Antibody Fv design against a DUF5655 domain-containing protein

The target, a DUF5655 domain-containing protein from Methanomassiliicoccales (possibly one domain of it): MITAKDLFAGDELAGRTFRALMDKVRSIYPDTDFEVVRELVVFSTIDRPFLWVWAPARGNTTYGDCPLVISFGLCYKVPPCRYTRIVQSSDDRWIYHIGIPGPDGICDTLLTMISKAYEDKSEDCD

The starting Fv, heavy and light variable domains: VH: QVQLQQSGAELMKPGASVKISCKSTGYIYNDQLFEWIKQRPGHGLEWIGEILFFDGKTNYNEKFKGKATFTADTSSNTAYMQLSSLTFEDSAVYYCARAERYPPPLPLDYWGQGTSVTVSS VL: DIVMTQSPSSLSASLGGRVTITCKASQDIKGYLGWYQHRPGKGPRLLIHYGSTLQPGIPSRFSGGGSGRDYSFNISNLEPEDIATYYCLQLYGLNTFGGGTKLEIK

Backbone model:
């Protein structure tokens, strides 16, 4: 079993960015747990996963030099911003992939989107 | 929208090697995987492995280590699978498929048409 | 290492009817499961991802459910184009297909 420490070993910026993200998410949602699955950090509530964190492949132009990418699903589509890829996963659900440039890149707008992903009761949107 | 175009059918002799291509017609994002699947006549689908297109990282089903080798050519949007030391058991239809690396997973959301490999003496 | 046991291996049903196919995983796969349709002469097609989410454009007469180790797939109001072999695929570990279910319509 690979730990989050093992996953980001040798990339100090990724490690600091992940720690900042984890601290902010847990300060809002203290019941959040996480595990590593297929080189992917999965944040879950008691009921289900809501936030995925990973390191982008080298040579990735979509996310620039961002050390981490976060992924989550929303029931609505918003205009993309820098370092964002949006993929429609069903008729009414969209997956966001957003590059995080460093510990300071975890802004209130991003946290609001994560909160919406956390509060979603199911994959199906109403 | 996205299409995966595989190379044509191959008739091969035992002991030979064959290389199957899988070309994407659309843009390939850095976080996309190409998956390879085998289906022998009268059998189900069997996962061979995957390649992360742009960094070349691979994962193989243990059963196919030493049999299958994956590569990718980023300039032509083409993934390849080579099968070595062909036997009659390698006679099958081989599929490539695209997957999103990261979730919520959209695994194998687009498939190629298949490539038939027939190994006969 | 994750074994997917798919049942039944084949079934036959009437037009307009309903069928259920199941997959059981050898361990908890956290909903990381897709359902695929493989019609004769065509490449496989993803119908349902993440256990229960329909792909864009897939009719609602296809459905999926379950959690943990136990997953189910249903087709209601069967149509002639539903003649196919259906597979589950787990993606929690290295990918593993179920054995498949061949559907025939009388």
């Amino acid at each position: 079993m690979i730990t989050a420490k093992d996953l980001f070993a040798g990339d100090e910026l990724a490690g600091r960015t992940f720690r900042a993200l984890m601290d902010k998410v847990r300060s809002i949602y203290p019941d959040t747990d996480f595990e590593v699955v297929r080189e992917l950090v999965v944040f879950s509530t008691i009921d289900r996963p809501f936030l995925w964190v990973w390191a982008p492949a080298r040579g990735n132009t979509t996310y620039g030099d961002c050390p981490l990418v976060i992924s989550f699903g929303l029931c609505y589509k918003v205009p993309p911003c820098r370092y964002t890829r949006i993929v429609q996963s069903s008729d009414d659900r969209w997956i966001y992939h957003i590059g995080i440039p460093g510990p300071d890149g975890i802004c209130d707008t991003l946290l609001t989107m994560i909160s919406k992903a956390y509060e979603d009761k199911s994959e199906d949107c109403d | 929208q996205v299409q995966l175009q595989q190379s044509g059918a191959e008739l091969m002799k035992p002991g030979a090697s064959v290389k199957i291509s899988c070309k994407s017609t659309g843009y390939i994002y850095n976080d996309q995987l190409f998956e390879w699947i085998k289906q022998r006549p009268g059998h189900g689908l069997e996962w061979i492995g995957e390649i992360l297109f742009f960094d070349g990282k691979t994962n193989y089903n243990e059963k196919f280590k030493g049999k299958a080798t994956f590569t990718a050519d980023t300039s032509s949007n083409t993934a390849y699978m080579q099968l070595s030391s062909l036997t009659f058991e390698d006679s099958a239809v081989y599929y490539c498929a695209r997957a999103e690396r990261y979730p919520p997973p959209l695994p194998l959301d687009y498939w190629g048409q298949g490539t038939s490999v027939t190994v006969s003496s | 290492d994750i074994v997917m046991t798919q049942s039944p291996s084949s079934l036959s049903a009437s037009l307009g009817g309903r069928v259920t196919i199941t997959c059981k995983a050898s361990q908890d796969i956290k909903g990381y499961l897709g359902w695929y349709q493989h019609r004769p002469g065509k490449g496989p097609r993803l119908l349902i991802h993440y256990g229960s989410t329909l792909q864009p454009g897939i009719p609602s007469r296809f459905s999926g459910g379950g959690s943990g180790r136990d997953y189910s797939f249903n087709i209601s109001n069967l149509e002639p184009e539903d003649i196919a072999t259906y597979y589950c695929l787990q993606l929690y570990g290295l990918n593993t297909f179920g054995g498949g279910t061949k559907l025939e319509i009388k």

The site spans strands carrying target Glu35, Val37, Leu40, Trp52, Trp54, Ser71, Arg85, Ser89, Ile95 and His97, and loops carrying Arg38, Glu39 and Ala55 through Tyr63. It mixes hydrophobic surface with charges of both signs. Numbering is sequential along each chain, with binder residues marked heavy or light.

All structures and binding outcomes here come from computation, not measurement. Each step applies one or more swaps to the incumbent, the best design so far, and is compared with it.

Step 1. Heavy Y102P replaces a CDR-H3 tyrosine that rests against target Trp54. Under this swap, the predicted affinity does not move, and the starting design remains the incumbent. The proline lies against both target Trp54 and Leu40. Elsewhere, heavy Lys57 meets target Glu39 and light Tyr92 hydrogen-bonds to target Glu35, while light Tyr32 leaves target Val37. The aromatic ring seems dispensable, since a smaller nonpolar residue covers the same surface.

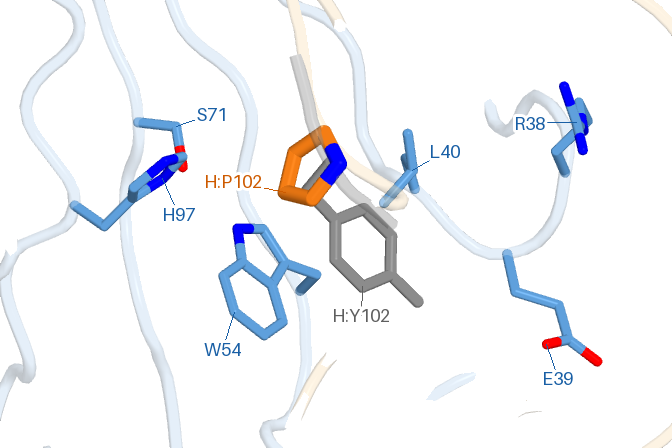
Heavy Y102P near target Leu40 and Trp54, with the old side chain gray, the new one orange and target residues blue. Only one of the repeated predictions is pictured each time, with dashes for its possible hydrogen bonds; some don't hold up in repeat predictions, and the text doesn't count them.

Step 2. Heavy Y29H/K57H is combined with light N95Y. Heavy Tyr29 lies against target Arg85, heavy Lys57 grazes target Glu39, and light Asn95 hydrogen-bonds to target Arg38. If these swaps are applied, binding is expected to go down, so none is kept. The variant cannot be placed reliably on the target. A bulky tyrosine may be unable to reproduce the asparagine's hydrogen bond, but no swap can be singled out.

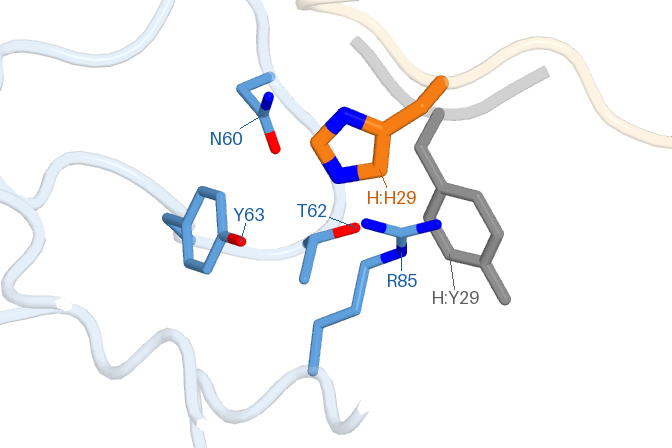
Heavy Y29H with target Asn60, Thr62, Tyr63 and Arg85.

Step 3. Heavy Y29W enlarges the CDR-H1 ring that lies against target Arg85. The variant is predicted to be just as able to bind, and the incumbent stays. Tryptophan keeps that contact and reaches target Thr62, while heavy Pro104 loses its contact with target Trp52. Either ring offers arginine a flat face, and the extra area appears to bring no net benefit.

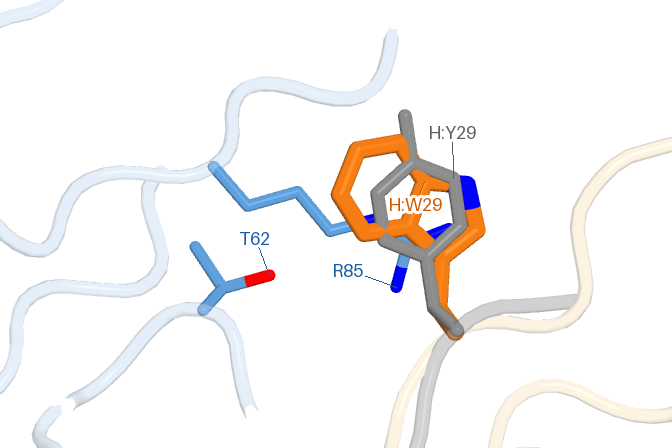
Heavy Y29W with target Thr62 and Arg85.

Step 4. Light G93L adds a side chain to a CDR-L3 glycine that only brushes target Arg38. Under this swap, the computed affinity moves upward, and the variant becomes the incumbent. The leucine makes no lasting contact with the target, and light Tyr32 loses its hydrogen bond to target Trp52. The contacts do not explain the gain. Replacing a flexible glycine might steady the loop, whose neighboring residues hold target Val37 and Arg38.

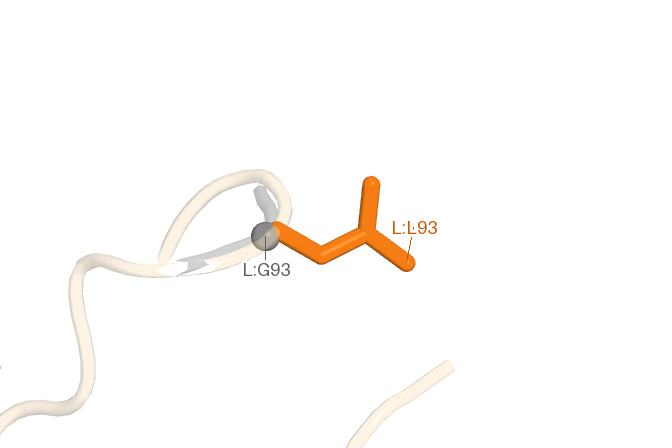
Light G93L, with no target residue close enough to be drawn.

Step 5. Heavy F54A removes a CDR-H2 ring that has no consistent contact with the target. If it is applied, modelled binding stays flat, and the phenylalanine is retained. The alanine just grazes target Ala57. The ring probably contributes little in this design, so there is little to lose.

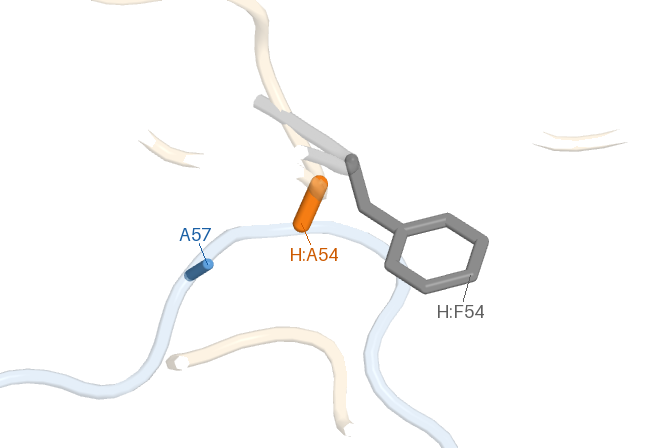
Heavy F54A beside target Ala57.

Step 6. Heavy D31A trims a CDR-H1 aspartate that sits against target Trp54 and hydrogen-bonds to target Asn60. The variant is predicted to be far less able to bind and is dropped. No dependable pose emerges. Alanine's methyl group cannot accept a hydrogen bond and fills less space, so the carboxylate likely anchors this loop. In the starting design it also forms a salt bridge with target Arg85.

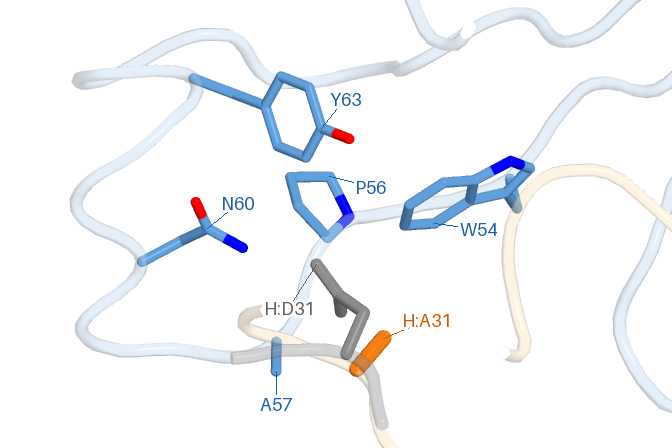
Heavy D31A overlaid on the incumbent's pose, with target Trp54, Pro56, Ala57, Asn60 and Tyr63.

Step 7. Heavy Y102G/P103S/L106R rewrites much of CDR-H3. In the incumbent, heavy Tyr102 lies against target Leu40 and Trp54, heavy Pro103 meets target Trp52 and Ser71, and heavy Leu106 has no stable partner. Under these swaps, the predicted affinity moves upward, and all three enter the incumbent.

Heavy Gly102 now lightly touches target Leu40, Trp52, Trp54, Ser71 and His97, and heavy Ser103 brushes target Ile95 and His97. Heavy Arg106 forms a salt bridge with target Glu39, though it sits near the like charge of target Arg38. Neighbors gain too: heavy Glu100 hydrogen-bonds to target His97, heavy Arg101 meets target Trp54, and heavy Asp31 meets target Ala57. A slimmer, more flexible loop may settle closer to the strands, and the new charge pair may help, but the credit belongs to the set.

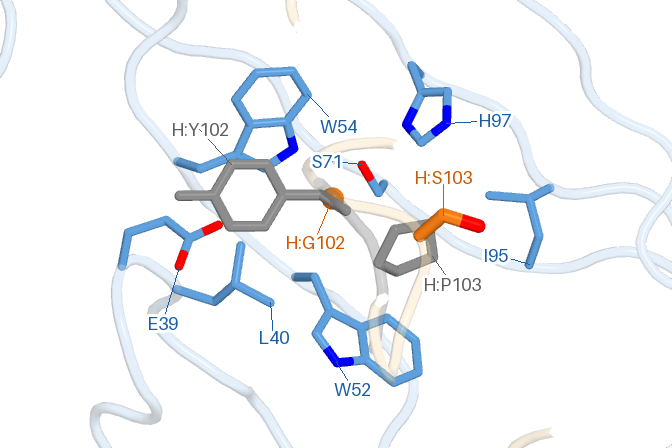
Heavy Y102G/P103S among target Glu39, Leu40, Trp52, Trp54, Ser71, Ile95 and His97.

Step 8. Heavy R101P replaces an arginine that pairs with target Glu39, lies along Trp54 and hydrogen-bonds to the backbone of Ala55. If it is applied, binding is expected to go down, so the arginine stays. Proline only skims target Glu39, Trp54 and His97, and heavy Asp31 trades its contact with target Ala57 for a hydrogen bond to Asn60. The loss plausibly reflects proline's lack of reach, charge and hydrogen-bond donors.

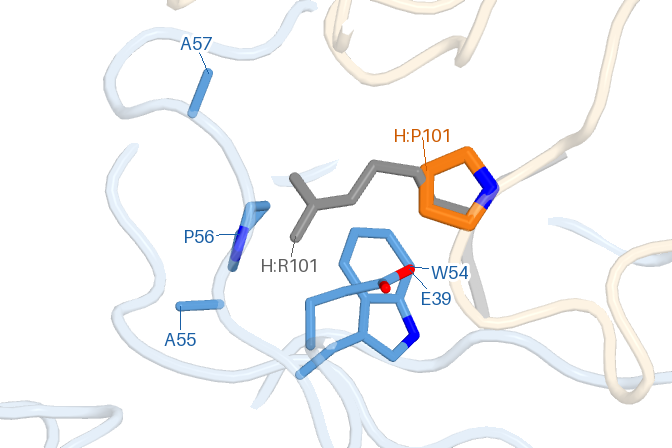
Heavy R101P with target Glu39, Trp54, Ala55, Pro56 and Ala57.

Step 9. Heavy N30D/R101A/R106Q alters two loops. Heavy Asn30 rests against target Asn60 and Thr61. Both arginines form salt bridges with target Glu39, and heavy Arg101 also holds target Trp54 and Ala55. The variant is predicted to be much less able to bind and is discarded. Its placement is too uncertain to read contacts from. Removing both positive partners of target Glu39 while adding an acid is a plausible cause, although the individual effects are not separated.

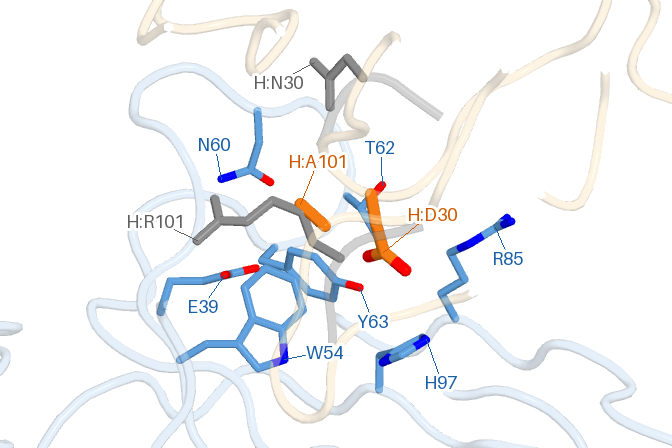
Heavy R101A and N30D overlaid on the incumbent's pose, with target Glu39, Trp54, Asn60, Thr62, Tyr63, Arg85 and His97.

Step 10. Light Y92E replaces a CDR-L3 ring that covers target Val37. Under this swap, the computed affinity moves sharply downward, and the incumbent stands. No trustworthy complex is obtained. Glutamate is a poor cover for a hydrophobic valine, and its charge may also be repelled by nearby target Glu35.

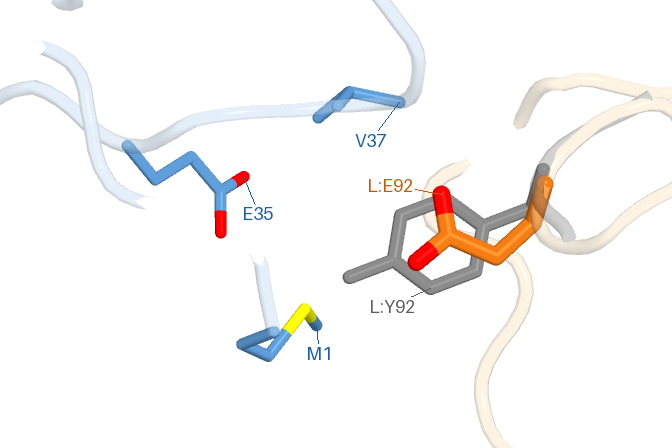
Light Y92E overlaid on the incumbent's pose, with target Met1, Glu35 and Val37.

Step 11. Heavy Y29F/R101P is combined with light L93S. Heavy Tyr29 now hydrogen-bonds to target Tyr63 as well as lying against Arg85. Heavy Arg101 holds target Glu39, Trp54 and Ala55, and light Leu93 grazes target Arg38. If these swaps are applied, modelled binding goes down steeply, and none is carried forward. The binder has no well-defined position. Heavy R101P alone is milder in step 8, which suggests an added cost from losing the tyrosine hydroxyl, the leucine or both.

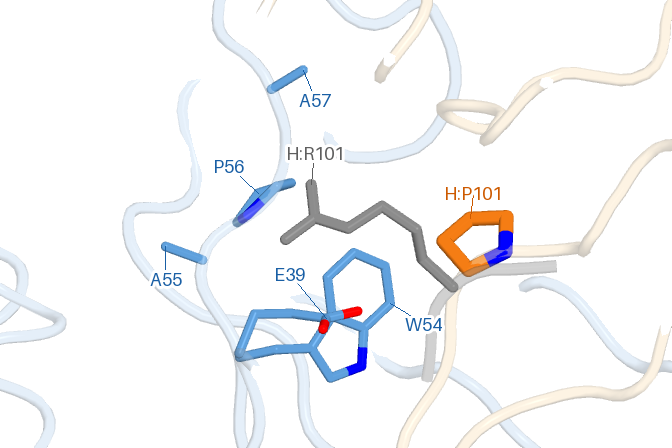
Heavy R101P overlaid on the incumbent's pose, with target Glu39, Trp54, Ala55, Pro56 and Ala57.

Step 12. Heavy R101E reverses the charge of the residue that engages target Glu39, Trp54 and the Ala55 backbone. The variant is predicted to be far less able to bind and is set aside. It yields no reliable pose. Like proline, glutamate lacks arginine's side-chain donors, but it would also face target Glu39 with a like charge, which may explain the larger drop.

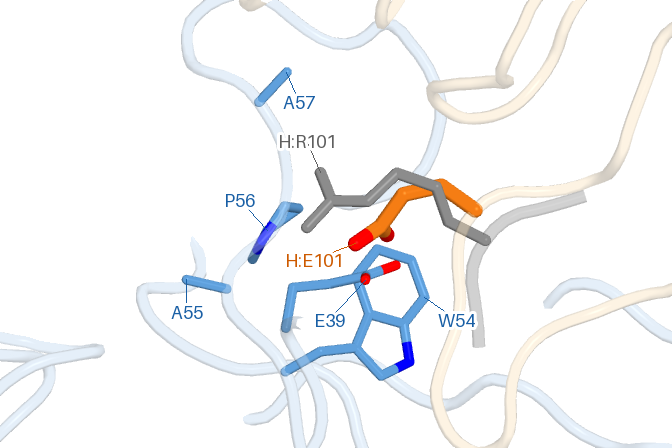
Heavy R101E overlaid on the incumbent's pose, with target Glu39, Trp54, Ala55, Pro56 and Ala57.

Step 13. Heavy G102Q adds a polar side chain where glycine lightly touches target Leu40, Trp52, Trp54, Ser71 and His97. Under this swap, the predicted affinity moves downward, and glycine is kept. Glutamine only brushes target Leu40 and Trp54. Heavy Glu100 loses its hydrogen bond to target His97, and heavy Arg106 loses its salt bridge with target Glu39. The earlier loop accommodates tyrosine or proline here, but the rewritten one seems to need glycine's small size or flexibility to sit close.

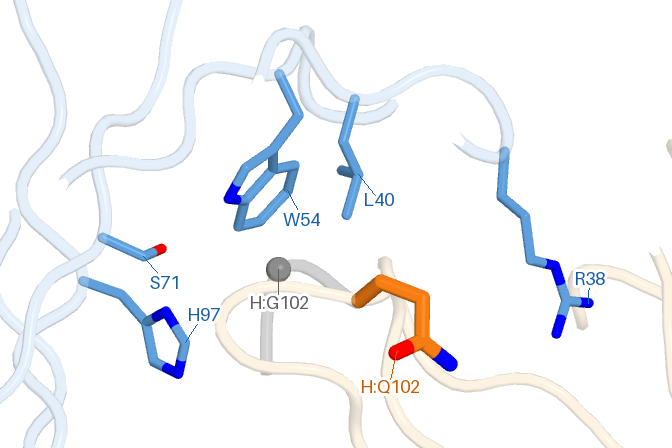
Heavy G102Q with target Arg38, Leu40, Trp54, Ser71 and His97.

Step 14. Light Q55F puts an aromatic ring in place of a CDR-L2 glutamine that grazes target Ser89. If it is applied, binding is expected to go up, and the variant becomes the incumbent. The phenylalanine also only grazes target Ser89, but light His49 gains a hydrogen bond to that residue's backbone. Heavy Arg101 loses its salt bridge with target Glu39. The ring may act indirectly by positioning the histidine, though the contacts only partly account for the gain.

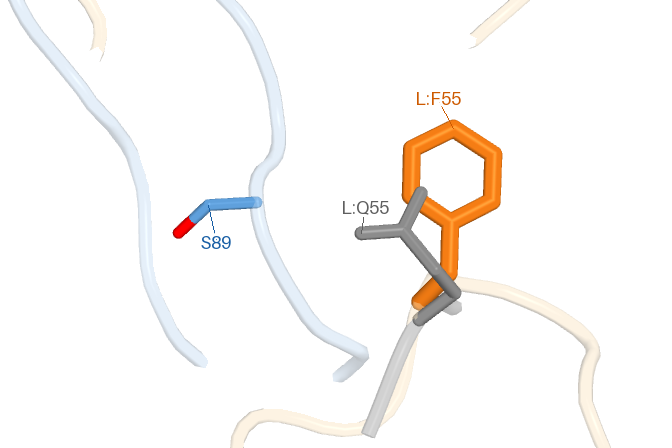
Light Q55F beside target Ser89.

The best design overall carries heavy Y102G/P103S/L106R and light Q55F/G93L. It is predicted to bind far better than the starting Fv, and its interface is modelled with confidence.

Final sequence: VH: QVQLQQSGAELMKPGASVKISCKSTGYIYNDQLFEWIKQRPGHGLEWIGEILFFDGKTNYNEKFKGKATFTADTSSNTAYMQLSSLTFEDSAVYYCARAERGSPPRPLDYWGQGTSVTVSS VL: DIVMTQSPSSLSASLGGRVTITCKASQDIKGYLGWYQHRPGKGPRLLIHYGSTLFPGIPSRFSGGGSGRDYSFNISNLEPEDIATYYCLQLYLLNTFGGGTKLEIK

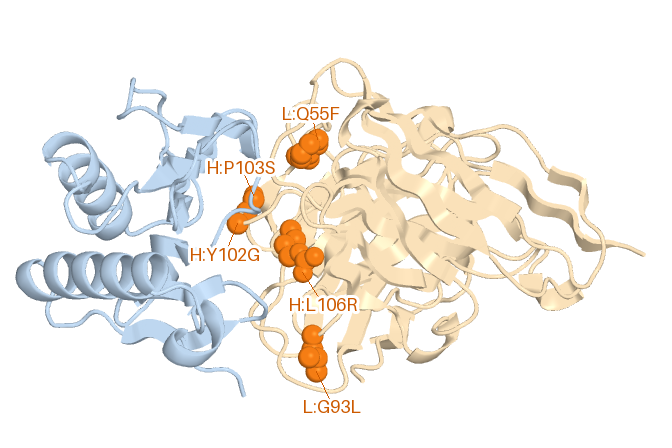
The whole final complex, with the target pale blue, the binder pale orange and side chains that differ from the start as orange spheres.

Against this target, the predictions favor a CDR-H3 that lies close to the strands. Glycine suits heavy 102 in the rewritten loop, where its backbone hydrogen-bonds to target Ser71. Arginine suits heavy 101, lying along target Trp54 and bonding to the Ala55 backbone even without its salt bridge. Aspartate is favored at heavy 31, against target Trp54, Pro56 and Ala57, and an aromatic ring at light 92, over target Val37.

The final model also matches the surrounding charges. Heavy Glu50 pairs with target Arg38, which CDR-L3 holds by hydrogen bonds. Heavy Glu100 pairs with target Arg85, heavy Arg106 with target Glu39, and light Lys30 with target Glu35. Leucine at light 93 and phenylalanine at light 55 are favored despite little direct contact, while heavy 29 tolerates tryptophan and heavy 54 tolerates alanine.

The predictions argue against an acid at heavy 101 or light 92, proline at heavy 101, alanine at heavy 31, and glutamine at heavy 102 in the rewritten loop.